Interviewer: We have a nanobody against a DUF1508 domain-containing protein from Leptospira, with residues numbered sequentially along each chain.

The target is: MKQYKSCLGVSELSNWKFFYKETSNGIYHFLGLRNSGNEVSYHGEGYDEVLSKCIEFAKIVEKNIQNI

The starting design is: QVQLVESGGGSVQAGGSLRLSCAASGYTLSDYLVGWFRQAPGKEREGVAALIDSFGLTYYADSVKGRFTVSLDNAKNTVYLQMNSLKPEDTALYYCAATSTSNLSPFIPSKFDYWGQGTQVTVSA

Co-folded model of the target and the binder:
Amino acid sequence: MKQYKSCLGVSELSNWKFFYKETSNGIYHFLGLRNSGNEVSYHGEGYDEVLSKCIEFAKIVEKNIQNI
Amino acid sequence: QVQLVESGGGSVQAGGSLRLSCAASGYTLSDYLVGWFRQAPGKEREGVAALIDSFGLTYYADSVKGRFTVSLDNAKNTVYLQMNSLKPEDTALYYCAATSTSNLSPFIPSKFDYWGQGTQVTVSA
């Protein structure tokens, strides 16, 4: 139950890998990792909604890196 | 030195409202991930609401959506949590916290660098 499973890749975020797990009460925990070490995460009840939030977070982190 | 100071806690009857404030010194909150967390007796600290003001983004735990609103006053460098339609299960010690936007995990306490001392909210039936 604490094992993360990998997600299918997101083409516009090629530097990122995404993983998820589901707790016994049906809460999805998503983790996104960038090859540079940056990290995003979110959790909630809906798989697609939580994944979408993590993708949004990864895009924000990408903008911050490029604005440095 | 970064400091966060909460205020606005207190006792209220169910159905009531409170507004918490978190005043920051030592940095500008608009450039940070700012979060509100709470901890009830015997429970783990949980995320309630989060804000990234420079991107205009807010996030809420499912249990508070539609009842709580997080906002920032840049001029006062103060983040607020407006809590409406309060329930007894909202009773907790409320904390504000902040961390950089290099990583975004808005509801994970271990990922926040700076914390206030907390303000108590008690909601009676």
């Amino acid at each position: 139950m604490k094992q993360y499973k990998s997600c299918l890749g997101v083409s516009e975020l090629s530097n990122w890998k995404f993983f998820y797990k589901e707790t016994s009460n049906g809460i999805y925990h998503f983790l996104g990792l960038r090859n540079s070490g940056n990290e995003v995460s979110y959790h909630g009840e809906g798989y697609d909604e939580v994944l979408s939030k993590c993708i949004e977070f990864a895009k924000i982190v990408e903008k911050n890196i490029q604005n440095i | 030195q970064v400091q966060l100071v909460e205020s606005g806690g207190g006792s209220v009857q169910a159905g009531g409202s409170l507004r918490l404030s978190c005043a920051a010194s030592g940095y500008t909150l608009s450039d940070y991930l700012v979060g509100w967390f709470r901890q009830a007796p015997g429970k783990e600290r949980e995320g309630v609401a989060a804000l990234i003001d420079s991107f205009g983004l807010t996030y809420y735990a499912d249990s508070v959506k539609g009842r709580f609103t997080v906002s920032l006053d840049n001029a006062k460098n103060t983040v607020y949590l407006q809590m409406n339609s309060l329930k007894p299960e909202d009773t907790a010690l409320y904390y504000c916290a902040a961390t950089s936007t290099s990583n975004l995990s808005p509801f994970i306490p271990s990922k926040f660098d700076y914390w206030g001392q907390g303000t108590q909210v008690t909601v009676s039936a």

How does it sit?

Designer: CDR3 lies along a target strand. Binder L104 makes backbone hydrogen bonds with E39 and S41, while its side chain meets F57, I60 and V61 on the target's helix. In CDR2, F55 and Y59 also lean on that helix. All the structures and outcomes here are computed at the interface rather than measured.

Interviewer: Each step is compared with the best design so far, the template. Does P to F at position 106 improve the fit?

Designer: No, predicted binding worsens. This CDR3 proline nestles against target Y42 and F57, and with phenylalanine the complex becomes uncertain. The aromatic ring may be too bulky there.

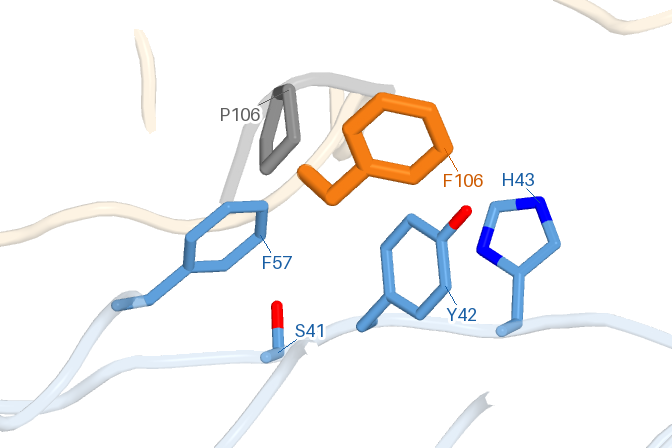
P to F at position 106 near target Y42 and F57, with the old side chain gray, the new one orange and target residues blue. These views use one predicted model apiece and draw its polar contacts as dashes; a bond that most other predictions lack is treated as absent in the text.

Interviewer: What is the effect of L to Y at position 57, L to A at 104 and F to H at 107?

Designer: Strongly unfavourable in the prediction, with no dependable binding arrangement. Binder L57 only grazes the helix, but L104 covers its hydrophobic patch and F107 rests against target Y42 and H43. Alanine could leave that patch uncovered, though no replacement is isolated.

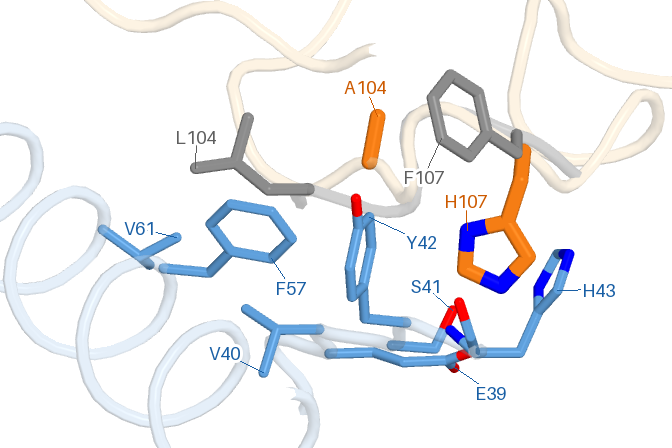
L to A at 104 and F to H at 107, overlaid on the template's pose, near target Y42, H43, F57 and V61.

Interviewer: Will F to Y at position 55, L to E at 57 and T to A at 101 make it bind worse?

Designer: Yes, it is predicted to be worse, and its placement is unclear. Binder F55 contacts target I60, and T101 hydrogen-bonds to N64. Glutamate at 57 might be repelled by target E56, but any of the three could be responsible.

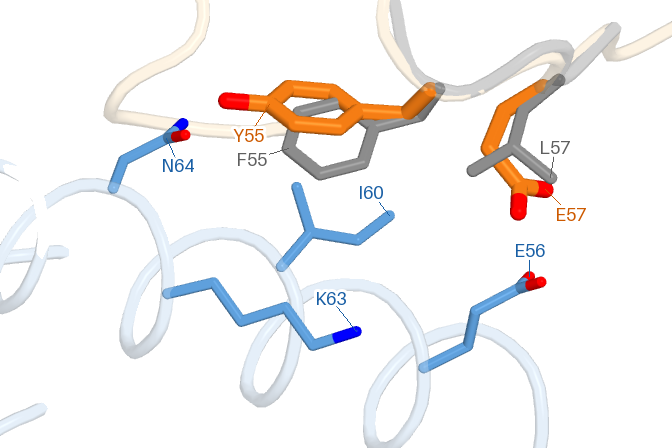
F to Y at 55 and L to E at 57, overlaid on the template's pose, near target E56 and I60.

Interviewer: Does S to G at position 105 help?

Designer: No, computed binding worsens sharply. Binder S105 hydrogen-bonds to target S41, including its backbone. Glycine has no hydroxyl and adds flexibility, which may explain why no reliable pose emerges.

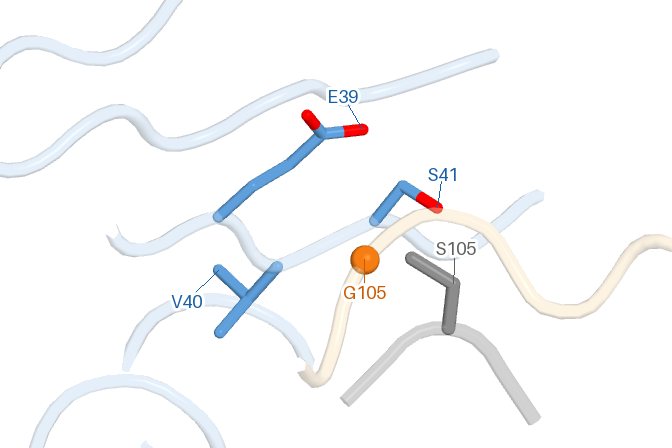
S to G at 105, overlaid on the template's pose, beside target E39, V40 and S41.

Interviewer: How would you characterise N to Y at position 103?

Designer: Very unfavourable, by prediction. The asparagine hydrogen-bonds to the backbone of target E39, and the variant cannot be placed with confidence. Tyrosine is probably too long to make that bond.

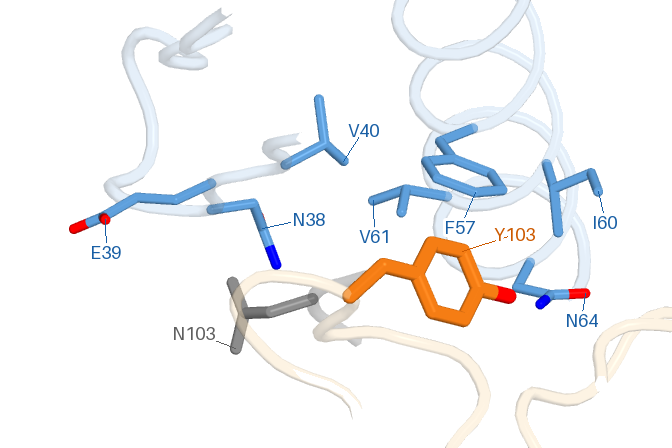
N to Y at 103 near target N38, E39 and V40.

Interviewer: Is S to I at position 105 going to bind worse?

Designer: Yes, the model has it far worse, again without a settled pose. Isoleucine and glycine differ greatly in size, yet neither offers target S41 a hydroxyl, which suggests that group matters.

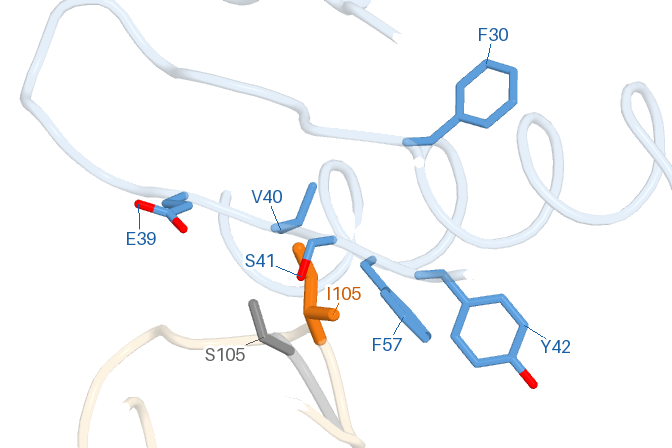
S to I at 105, overlaid on the template's pose, near target V40, S41 and Y42.

Interviewer: Do N to G at position 103, F to I at 107 and I to S at 108 improve the interface?

Designer: No, expected binding falls steeply, and the pose is doubtful. The side chain that bonds to target E39 goes, as does the ring against Y42 and H43. Binder I108 only brushes S41, but I cannot divide the blame.

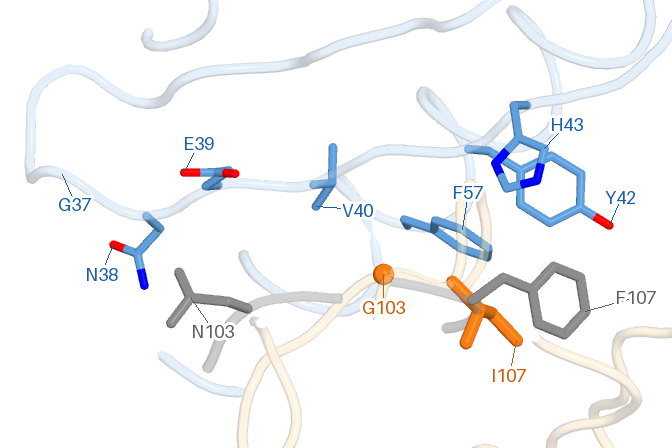
F to I at 107 and N to G at 103, overlaid on the template's pose, near target E39, Y42 and H43.

Interviewer: What does T to L at position 101 do?

Designer: It is strongly favourable: predicted binding improves, and this becomes the template. Threonine hydrogen-bonds to target N64, whereas leucine lies against it. Apparently, nonpolar contact is worth more here than hydrogen bonds that water could also supply.

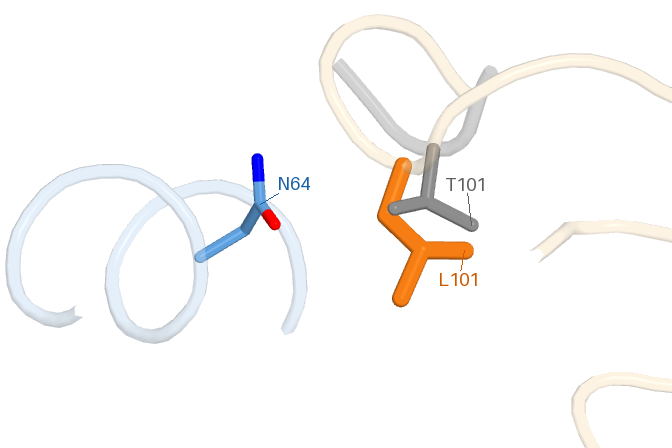
T to L at 101 beside target N64.

Interviewer: Will S to R at position 102 weaken binding?

Designer: Yes, it is predicted to. Both residues make the same backbone hydrogen bond to target N38, so the contacts don't explain the loss.

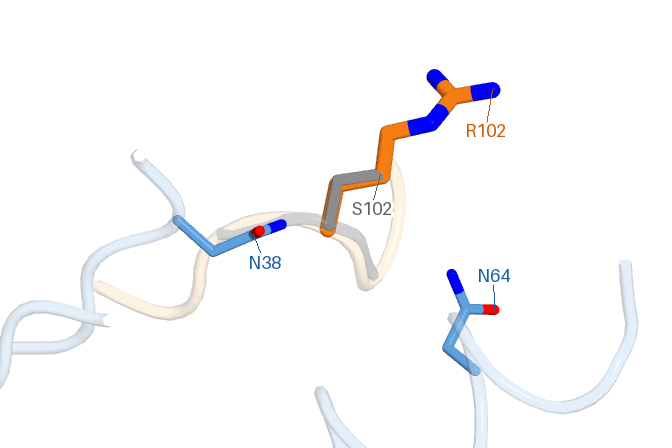
S to R at 102 near target N38 and N64.

Interviewer: Do F to P at position 55, S to P at 102 and P to L at 106 improve the fit?

Designer: No, modelled binding is much worse, with no trustworthy pose. Binder F55 loses the ring that now meets target I60 and K63, and position 106 changes shape against Y42 and F57. Proline at 102 might also distort the backbone that bonds to N38, but these effects aren't separable.

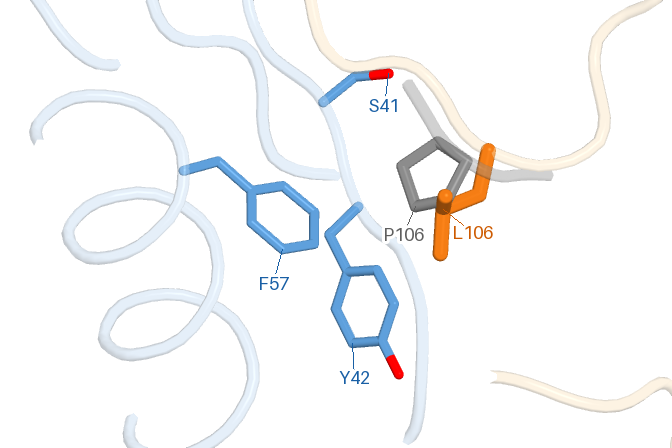
P to L at 106 near target S41, Y42 and F57.

Interviewer: And the effect of D to P at position 53?

Designer: Favourable: computed binding improves, and the template takes it on. Neither residue keeps a lasting contact with the target, so the interface offers no direct explanation. Proline may stiffen CDR2.

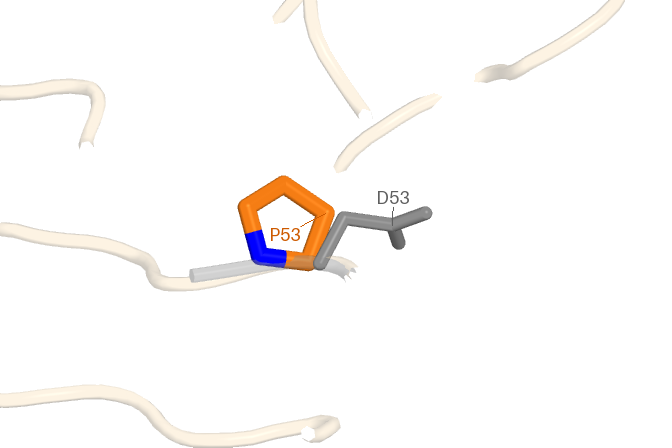
D to P at 53, with no target residue close enough to be drawn.

Interviewer: Is the variant with L to I at position 57, F to L at 107 and K to R at 111 worse?

Designer: Yes, far worse in the prediction. Binder residue 57 shifts from target E56 to I60, and arginine keeps the salt bridge to E39. Leucine at 107 loses hold of Y42 and H43, while binder Y59 leaves Y42 and K53, and D62 loses a hydrogen bond to E45. Those losses plausibly outweigh a new contact between binder N103 and E39.

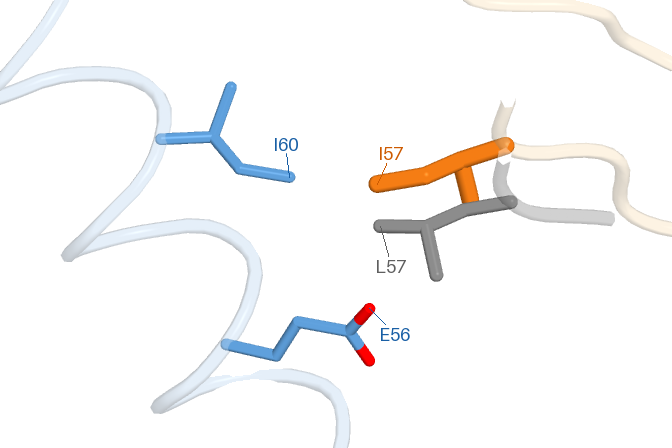
L to I at 57 near target E56 and I60.

Interviewer: Does K to D at position 111 improve complementarity?

Designer: No, predicted binding worsens. Lysine forms a salt bridge with target E39, while aspartate shares the glutamate's charge and finds no stable partner. Losing that attraction is the likely cost.

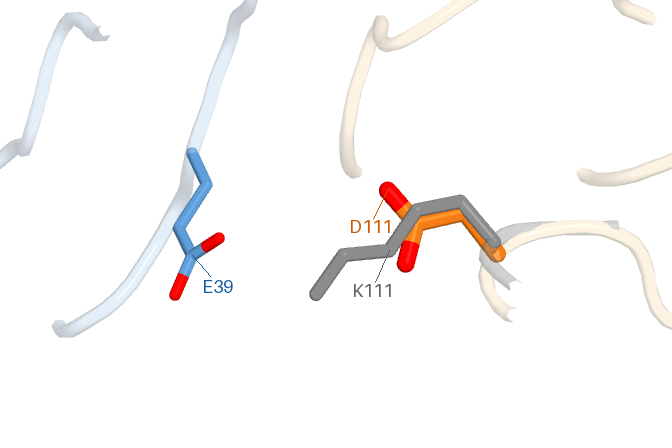
K to D at 111 near target E39.

Interviewer: How do Y to M at position 59, N to Y at 103 and P to Y at 106 fare?

Designer: Very unfavourably: expected binding suffers and the pose is unresolved. Binder Y59 touches target Y42, K53 and F57 and hydrogen-bonds to E56, a role methionine can hardly fill. Still, tyrosine at 103 is already damaging alone, as is an aromatic ring at 106, so this says little about 59.

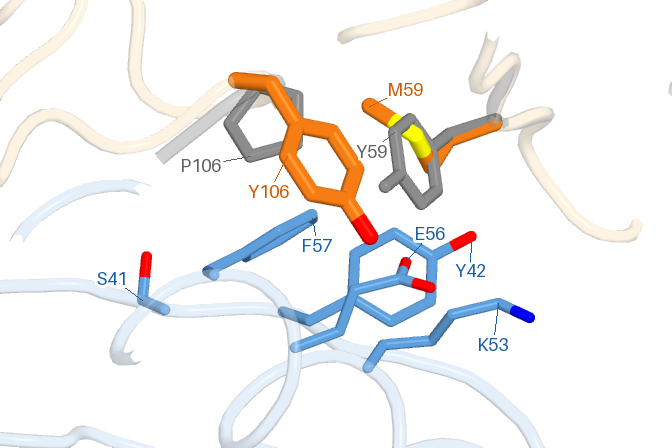
P to Y at 106 and Y to M at 59, overlaid on the template's pose, near target Y42, K53, E56 and F57.

Interviewer: Will Y to T at position 59, L to W at 104 and S to R at 105 bind worse?

Designer: Yes, much worse by prediction, with no convincing placement. Threonine shortens the reach toward target E56, tryptophan may crowd F57, I60 and V61, and arginine removes the hydroxyl beside S41. Any could contribute.

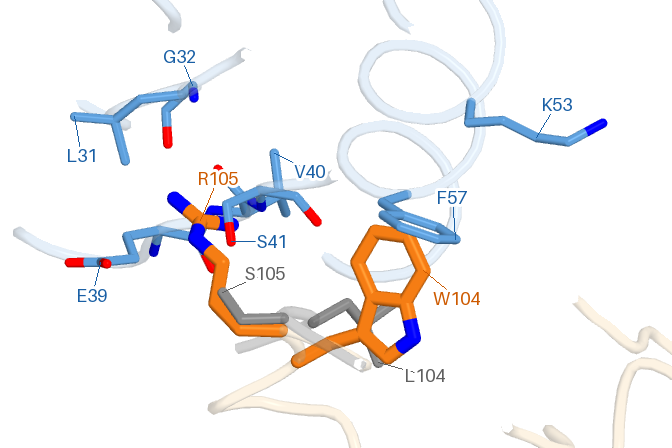
L to W at 104 and S to R at 105, overlaid on the template's pose, near target V40, S41 and F57.

Interviewer: Do L to A at position 57, L to I at 104 and F to K at 107 improve the interface?

Designer: Yes, modelled binding improves, and all three enter the template. Alanine largely withdraws from target E56, and isoleucine preserves leucine's backbone bonds and hydrophobic contacts. Lysine still lies along Y42 and H43 and adds a hydrogen bond to the H43 backbone, although binder D62 loses its bond to E45. The new bond may help, but the gain belongs to the set.

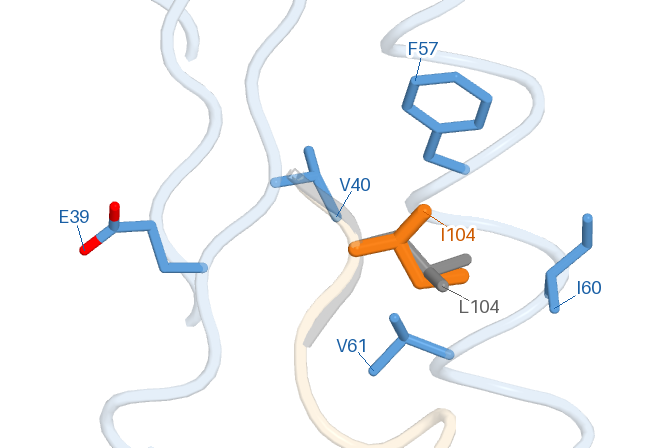
L to I at 104 near target V40, F57, I60 and V61.

Interviewer: What about L to V at position 101, P to I at 106 and K to Q at 107?

Designer: Favourable: predicted binding improves, and these are carried forward together. Valine stays against target N64, and isoleucine against Y42 and F57, so 106 need not be proline. Glutamine keeps lysine's contacts and adds another hydrogen bond to H43. Elsewhere, binder F55 reaches N64 and D62 no longer sits near the like-charged E45, while S105 loses its bond to the S41 backbone but keeps the one to its side chain. No single replacement can claim the credit.

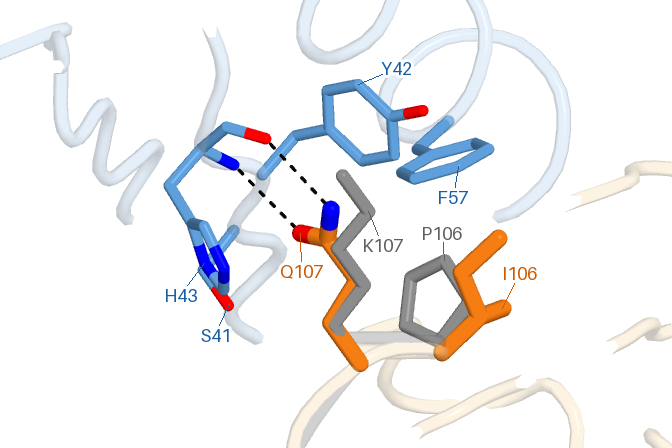
K to Q at 107 and P to I at 106 near target Y42, H43 and F57.

Interviewer: Which design is best overall?

Designer: That latest template, with a confidently modelled interface and far better predicted binding than the start. It carries P53, A57, V101, I104, I106 and Q107.

Its sequence is: QVQLVESGGGSVQAGGSLRLSCAASGYTLSDYLVGWFRQAPGKEREGVAALIPSFGATYYADSVKGRFTVSLDNAKNTVYLQMNSLKPEDTALYYCAATSVSNISIQIPSKFDYWGQGTQVTVSA

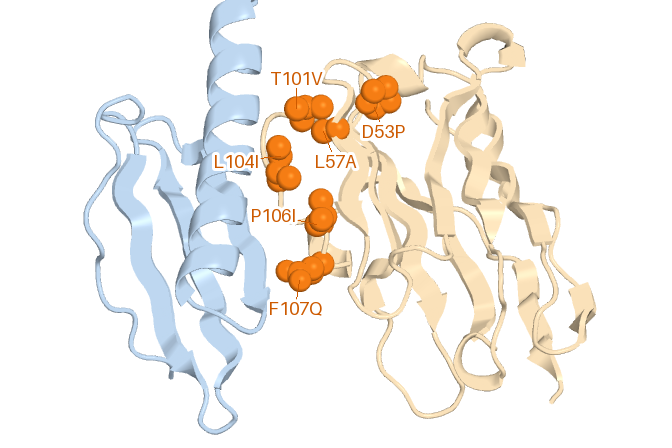
The final complex, with the target pale blue, the binder pale orange and side chains that differ from the start as orange spheres.

Interviewer: So what does this target want from a binder?

Designer: The predictions favour a CDR3 bonded along target N38 to H43, with asparagine at binder position 103 and serine at 105. They favour medium aliphatic side chains at 101 against N64, at 104 against F57, I60 and V61, and isoleucine or proline at 106 against Y42 and F57. Position 107 seems to suit a long polar side chain that can both lie against H43 and hydrogen-bond to it, and 111 a positive charge facing E39. In CDR2, the best designs keep aromatic F55 and Y59 on the helix, with proline at 53.

The predictions argue against arginine at 102, tyrosine at 103, losing the hydroxyl at 105, an aromatic ring at 106 and a negative charge at 111.